# Editing a nanobody against TUZN_2185

Our target was the UPF0248 protein TUZN_2185 from Thermoproteus.

Target sequence: MVNPIRNILNKLKWTGQRGSIVYINRGSPGDVAEISTEDLEEIGRGGFTTKSGAYIPYHRVVEIRDGEGRTLLKRRR

Starting nanobody, numbered sequentially along the chain: QLQLVETGGGLVKPGGSLRLSCVVSGFTISTSEMAWVRQAPGKELEWVSSIDGKSGDIYYEDSVKGRFTISTDNAKNTLYLQMSSLKPEDTAVYYCARKSGSGFFSRRKNIHWGQGTQVTVSS

The two are predicted to dock like this:
Amino acid sequence: MVNPIRNILNKLKWTGQRGSIVYINRGSPGDVAEISTEDLEEIGRGGFTTKSGAYIPYHRVVEIRDGEGRTLLKRRR
Amino acid sequence: QLQLVETGGGLVKPGGSLRLSCVVSGFTISTSEMAWVRQAPGKELEWVSSIDGKSGDIYYEDSVKGRFTISTDNAKNTLYLQMSSLKPEDTAVYYCARKSGSGFFSRRKNIHWGQGTQVTVSS
Repeated sequence: MVNPIRNILNKLKWTGQRGSIVYINRGSPGDVAEISTEDLEEIGRGGFTTKSGAYIPYHRVVEIRDGEGRTLLKRRR
Repeated sequence: QLQLVETGGGLVKPGGSLRLSCVVSGFTISTSEMAWVRQAPGKELEWVSSIDGKSGDIYYEDSVKGRFTISTDNAKNTLYLQMSSLKPEDTAVYYCARKSGSGFFSRRKNIHWGQGTQVTVSS
């Protein structure tokens, strides 16, 4: 099964674009958090790691935006 | 120094096939992050496919999935793109790219590009 999140992240990576990822994060305002793609360390089959050492499973991702703020992916929570 | 040389482009009719090759020097392809990107006239650069030599993960842009196959020949230090069922919208200059540096995101200065090879799909 193709993971659309992984493909979107590769698109940003190989075109030199920056982006942001919004994911579910209990305890934060609105229960979401946002990181820049510049803070990604590695992507895997089930999720990604950040440079701060956090692991975020893909199913927690609710939105990905490009560097111009355009929505590349949006999921209902 | 680092070199990436693309070959295999040409003129084909819709439905045809081509195999692009990228011979590299100055680094080892089997442990590198490599990609094919393309640019049609007047359009922005578009990512086509990538391979992470270390993990073995392979990715395709949605419009080429099922038609294009990325692969490597580590003994020849060569990256390939097998293109099938070609369409006029696949017309572009195709570039081989390599990412250096750590982390997932690639700043432009950390991506090395070849000179490109022209693929033209036309009746």

Every structure and binding change here was predicted by computer, not measured at the bench.

## CDR3 and the patch around target Leu40

Trial 1 made two nanobody edits, Asp52→Asn and Phe104→Ser. Asp52 had no lasting contact, while Phe104 lay against target Leu9, Asn10, Lys13, Leu40 and Ile43, with backbone hydrogen bonds to Leu40 and Glu41. Predicted affinity increased, and this became the running best. Ser104 let go of the target and Asn52 only grazed target Glu42, but binder Phe105 picked up target Ile43. Perhaps removing one ring let its neighbour settle in, though we cannot separate the two edits.

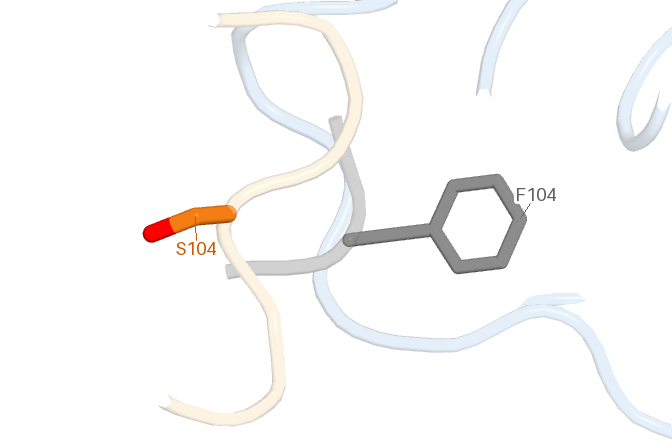
Phe104→Ser, with the old binder overlaid on the new pose, the old side chain gray and the new orange; target residues, blue in close-ups, are too distant to appear here. Only one of the repeated predictions is pictured each time, with dashes for its possible hydrogen bonds; the text counts only contacts that most of the models share.

Trial 2 combined Met34→Pro, Gly103→Phe, Phe105→Leu and Arg108→Gly. Phe105 had covered target Leu9, Leu12, Lys13, Thr37, Leu40 and Ile43, and Arg108 had rested on target Gly16. Met34 had brushed target Trp14, and Gly103 target Leu40, Glu41 and Lys51. The variant scored below the running best. Phe103 reached target Glu41, but Leu105 and Gly108 held nothing, so lost packing plausibly outweighed the gains.

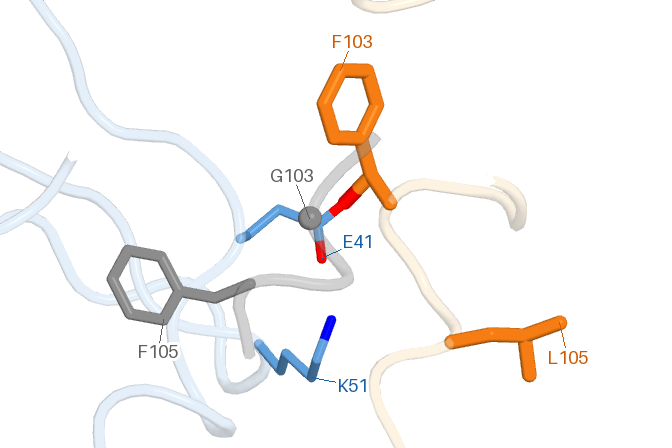
Phe105→Leu and Gly103→Phe with target Glu41 and Lys51, the old binder overlaid on the new pose.

## Around target Lys13 and Trp14, and along CDR3

In trial 3 we had Glu33→Tyr, Gly53→Gln, Lys99→Arg and Gly101→Lys. Glu33 had formed a salt bridge with target Lys13 and leaned on target Trp14. Lys99 had touched both, and the glycines had no steady partner. Computed binding went down sharply. Tyr33 kept the tryptophan contact without the salt bridge, Arg99 added a hydrogen bond to the backbone of target Lys13, and the other two stayed free. The lost charge pair was one suspect.

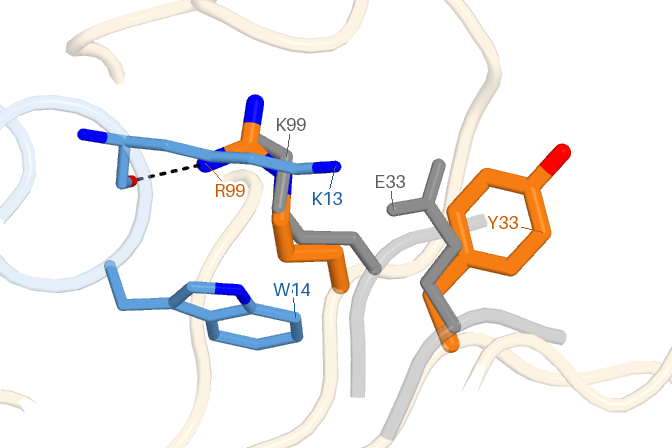
Glu33→Tyr and Lys99→Arg beside target Lys13 and Trp14.

Trial 4, Arg98→His, changed a residue that only skimmed target Trp14. Predicted affinity stayed about level, and the edit was not kept. Histidine made the same glancing contact, suggesting that this side chain contributed little.

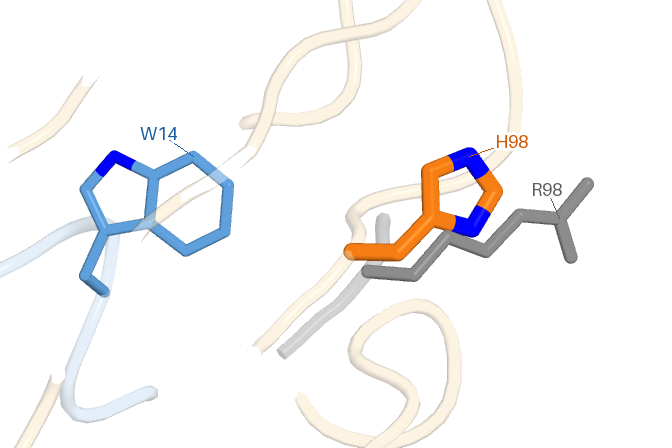
Arg98→His near target Trp14.

Further along CDR3, trial 5 made Ser106→Thr, where serine had no stable contact. It scored about even with the running best, which stayed in place. Threonine just reached target Glu38, apparently too lightly to matter.

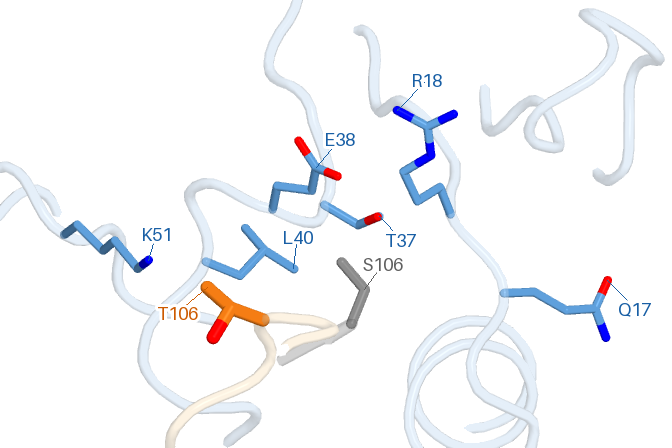
Ser106→Thr with target Gln17, Arg18, Thr37, Glu38, Leu40 and Lys51.

What about removing that same unengaged side chain? With Ser106→Gly in trial 6, computed binding was essentially unchanged, and serine stayed. Glycine found no partner either, so the position seemed indifferent among these small residues.

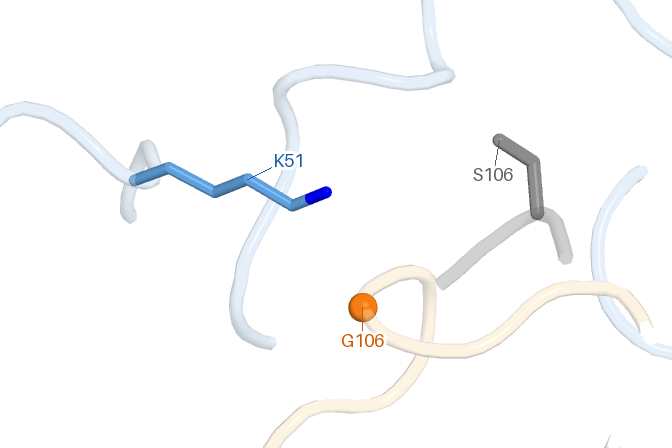
Ser106→Gly with target Lys51, the old binder overlaid on the new pose.

Trial 7 made Glu33→Tyr alone, replacing the glutamate that paired with target Lys13 and touched Trp14. Predicted affinity decreased steeply. Tyrosine still lay on the tryptophan but gained nothing in place of the salt bridge. Here we can assign the loss to one edit, and the likely cause was an uncompensated loss of charge pairing.

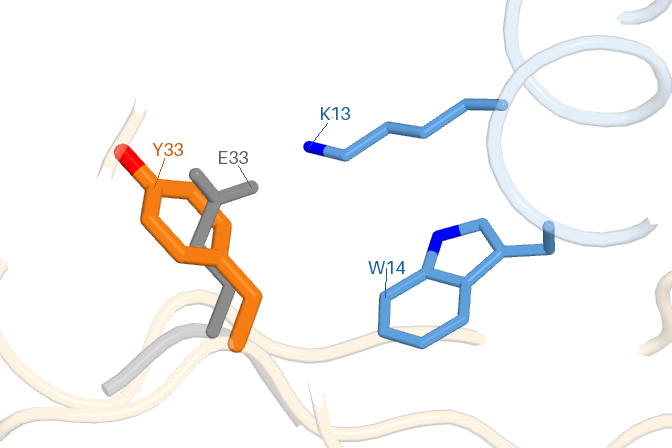
Glu33→Tyr beside target Lys13 and Trp14.

Trial 8 paired Glu33→Tyr, at that same salt bridge, with Arg107→Asn, at a residue without a steady contact. This scored below the running best, though by less than tyrosine alone. Asn107 stayed free, but Tyr33 now hydrogen-bonded to target Glu42, and binder Ser106 to target Glu38. Those bonds may have repaid part of the cost.

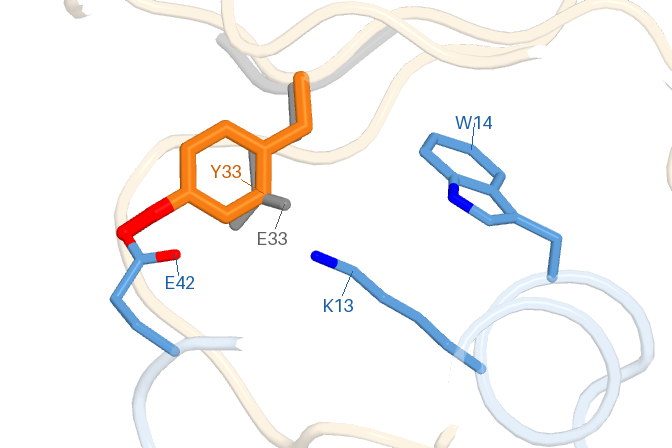
Glu33→Tyr with target Lys13, Trp14 and Glu42.

## The flanks at target Arg6 and Lys51

Trial 9 brought Tyr59→Arg and Gly103→Arg. Tyr59 had rested on target Arg6 and hydrogen-bonded to the backbone of target Ile43, while Gly103 had lightly touched target Leu40, Glu41 and Lys51. Computed binding went far down. The nanobody could not be placed reliably, so we have no new contacts to read. Added bulk and positive charge near target Arg6 and Lys51 might explain it, but that is a guess.

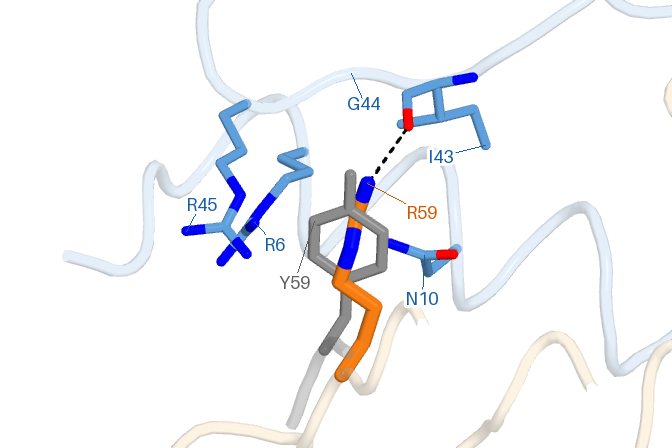
Tyr59→Arg with target Arg6, Asn10, Ile43, Gly44 and Arg45.

Trial 10 revisited both positions with Tyr59→Ala and Gly103→Ser, adding Ala97→Lys and Phe105→Tyr. Ala97 had sat against target Trp14, and Phe105 on the patch around target Leu40. Predicted affinity hardly moved, and the running best stood.

Yet the contacts changed considerably. Ala59 kept only faint ones, and Tyr105 left the patch for target Glu38 and the backbone of Gln17. Lys97 hydrogen-bonded to the backbone of target Trp14, Ser103 met target Lys51, and binder Asp57 formed a salt bridge with target Arg6. Gains and losses probably cancelled.

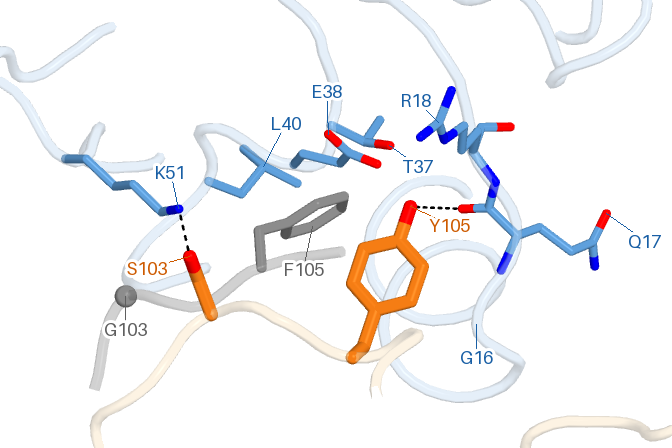
Phe105→Tyr and Gly103→Ser with target residues including Gln17, Glu38 and Lys51, the old binder overlaid on the new pose.

## The pocket for target Trp14

Trial 11 combined Ala35→Ile, Ser50→Phe, Phe105→Tyr and Ile111→Tyr. Ala35 and Ser50 had both pressed against target Trp14, Ile111 had grazed target Lys13, Trp14 and Gly16, and Phe105 had covered its hydrophobic patch. The design scored far below the running best, with no trustworthy arrangement of the complex. Three larger side chains around one tryptophan may simply have left it no room.

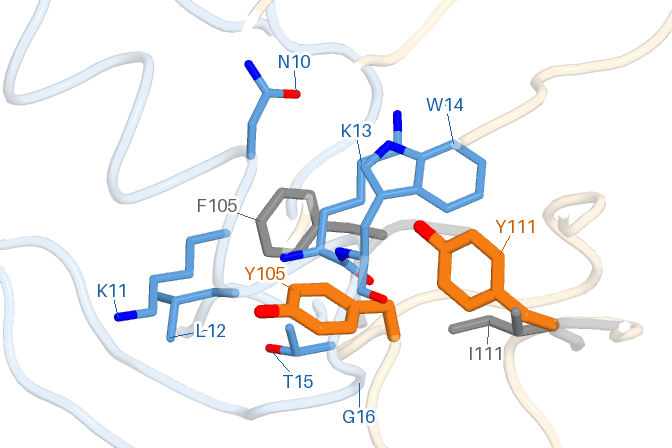
Phe105→Tyr and Ile111→Tyr with target Asn10 through Gly16, the variant overlaid on the earlier design's pose.

In trial 12, Ser50→Gly and Arg108→Glu changed residues touching target Trp14 and Gly16, respectively. There was a large decrease in predicted affinity. Neither replacement held the target, and binder Phe105 lost target Leu9. New contacts elsewhere, including binder Tyr59 on target Asn10, apparently could not make up for this. Either edit could have been responsible.

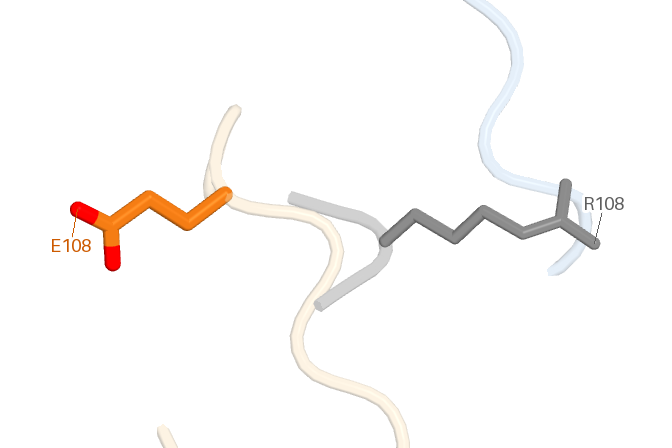
Arg108→Glu, the old binder overlaid on the new pose, with no target residue near enough to draw.

Trial 13 made one edit, Lys99→Tyr, where lysine had lain against target Lys13 and Trp14. Computed binding went up, giving us a new running best. Tyrosine kept both partners, and binder Ile111 closed in on target Trp14. An aromatic ring probably offered a better packing surface, while also removing a positive charge from beside the target's lysine.

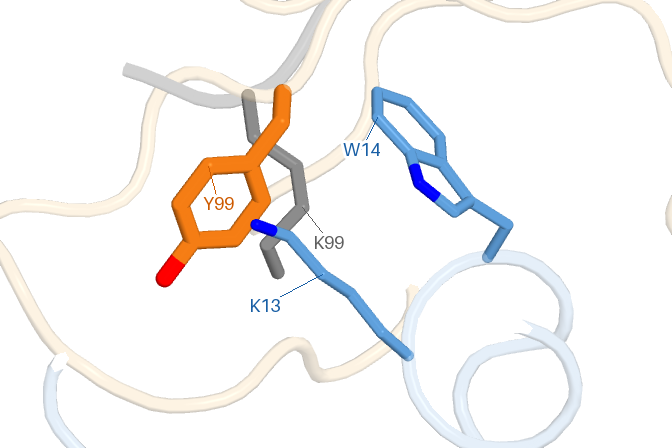
Lys99→Tyr beside target Lys13 and Trp14.

On that background, trial 14 made Ser50→Asp, again at the serine against target Trp14. It scored below the running best. Aspartate kept that contact and added a hydrogen bond to target Asn10, while binder Asp57 lost target Arg45. Burying a charge beside the tryptophan may have cost more than the bond returned.

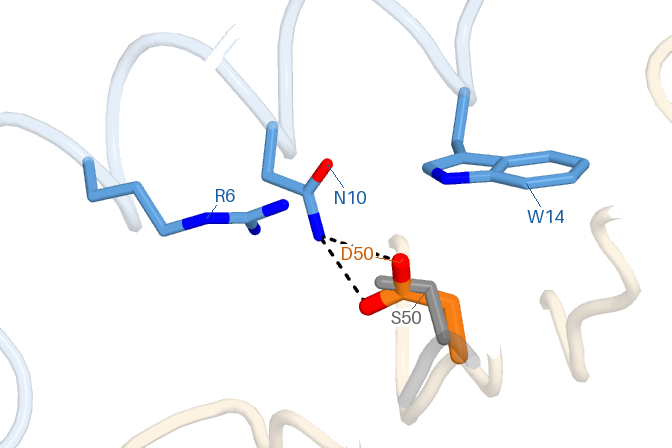
Ser50→Asp with target Arg6, Asn10 and Trp14.

## Between the target's helix and strand

Trial 15 combined Ile29→Val, Glu33→Tyr, Gly101→Arg and Asn110→Asp. Of the old residues, only Glu33 had a steady hold, through its salt bridge to target Lys13 and contact with Trp14. Predicted affinity increased, and all four edits entered the running best.

The pose shifted. Tyr33 now lay against target Lys13, Trp14 and Glu42 and hydrogen-bonded to the backbone of Ile43. Arg101 formed a salt bridge with target Glu41 and bonded to the backbone of target Lys51, whose charge paired with binder Asp110. Binder Tyr99 also reached target Glu41, while Val29 remained free. Why did Tyr33 fit this time? Plausibly the shifted pose and new charge pairs made up for the old bridge, although no single edit can take the credit.

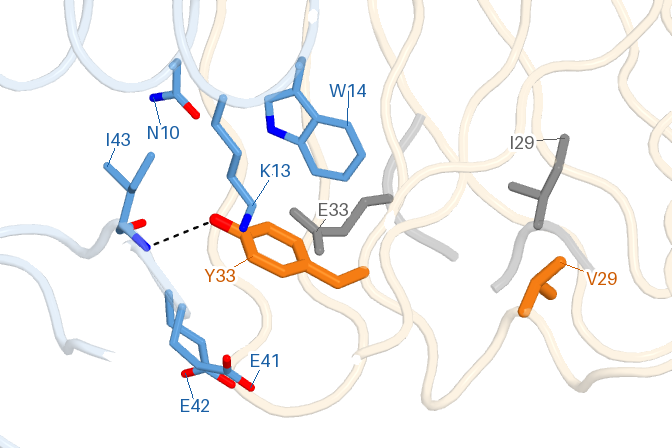
Glu33→Tyr and Ile29→Val with target Asn10, Lys13, Trp14, Glu41, Glu42 and Ile43.

Trial 16, Tyr99→Asn, replaced a ring that touched target Lys13, Trp14 and Glu41 and hydrogen-bonded to that glutamate. Computed binding went down a long way. Asn99 retained only the tryptophan, the pose moved, and binder Tyr33 and Tyr59 lost their hydrogen bonds to the target backbone. Asparagine was probably too short to span helix and strand.

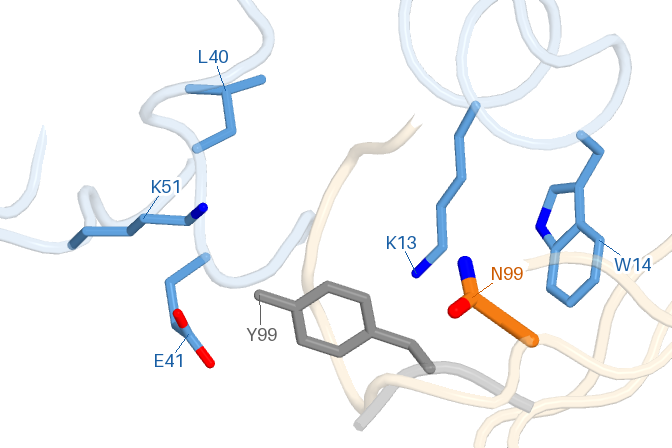
Tyr99→Asn with target Lys13, Trp14, Leu40, Glu41 and Lys51.

Trial 17 made Gly53→Gln, Ser104→Phe, Arg107→Asn and Asp110→Asn. Gly53 and Ser104 had been unengaged, Arg107 had rested on target Glu38, and Asp110 had paired with target Lys51. The variant scored far below the running best. Phe104 regained target Lys13, Leu40 and Ile43, but the other three new residues held nothing. The pose shifted, and binder Tyr33 and Tyr59 again lost their bonds to the target backbone. The missing salt bridge, a ring favoring a competing pose, or both could account for it.

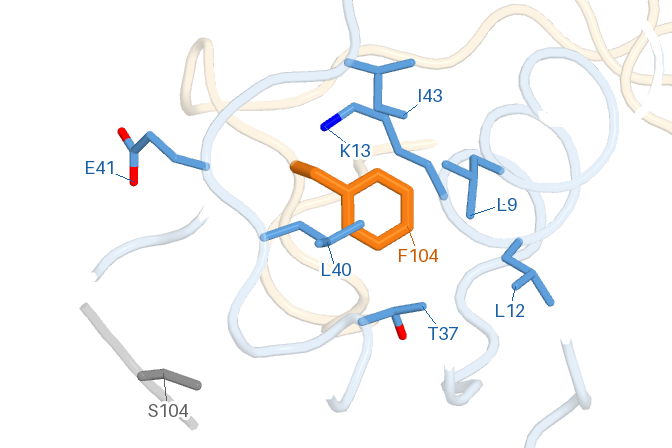
Ser104→Phe with target residues including Lys13, Leu40, Glu41 and Ile43, the old binder overlaid on the new pose.

## The interface as a whole

The overall best came from trial 15, carrying Ile29→Val, Glu33→Tyr, Asp52→Asn, Lys99→Tyr, Gly101→Arg, Phe104→Ser and Asn110→Asp. It scored far above the start, with a confidently predicted interface.

Final sequence: QLQLVETGGGLVKPGGSLRLSCVVSGFTVSTSYMAWVRQAPGKELEWVSSINGKSGDIYYEDSVKGRFTISTDNAKNTLYLQMSSLKPEDTAVYYCARYSRSGSFSRRKDIHWGQGTQVTVSS

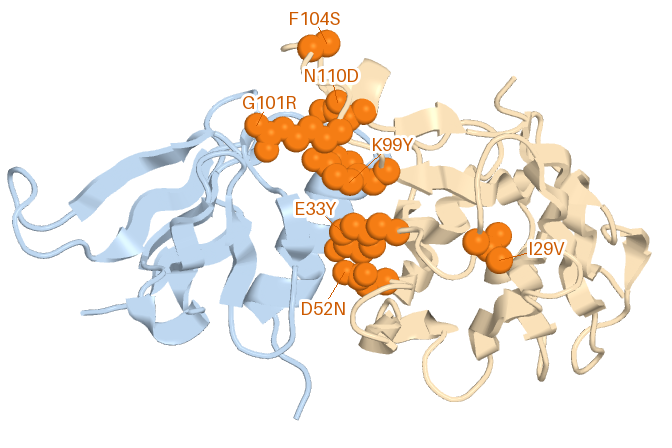
The whole final complex, with the target pale blue, the binder pale orange and side chains that differ from the start as orange spheres.

So what did this target want? The predictions favored a pocket for target Trp14, with small binder residues at Ala35, Ser50 and Ala97, surrounded by Tyr33, Val37, Trp47, Tyr99 and Ile111. Tyrosine at binder position 99 had the clearest support, scoring above both lysine and asparagine in single edits.

Around that pocket, they favored complementary charges: binder Arg101 with target Glu41, binder Asp110 with target Lys51, binder Asp57 with target Arg45, and binder Glu61 with target Lys11. Binder position 33 did better as glutamate until Tyr99 and the new CDR3 charge pairs accompanied the tyrosine.

As for what to avoid, the predictions argued against aspartate at binder position 50. Less directly, since these edits came in groups, they disfavored crowding or hollowing the tryptophan pocket, arginines at binder positions 59 and 103, and phenylalanine at 104, however extensive its own contacts looked.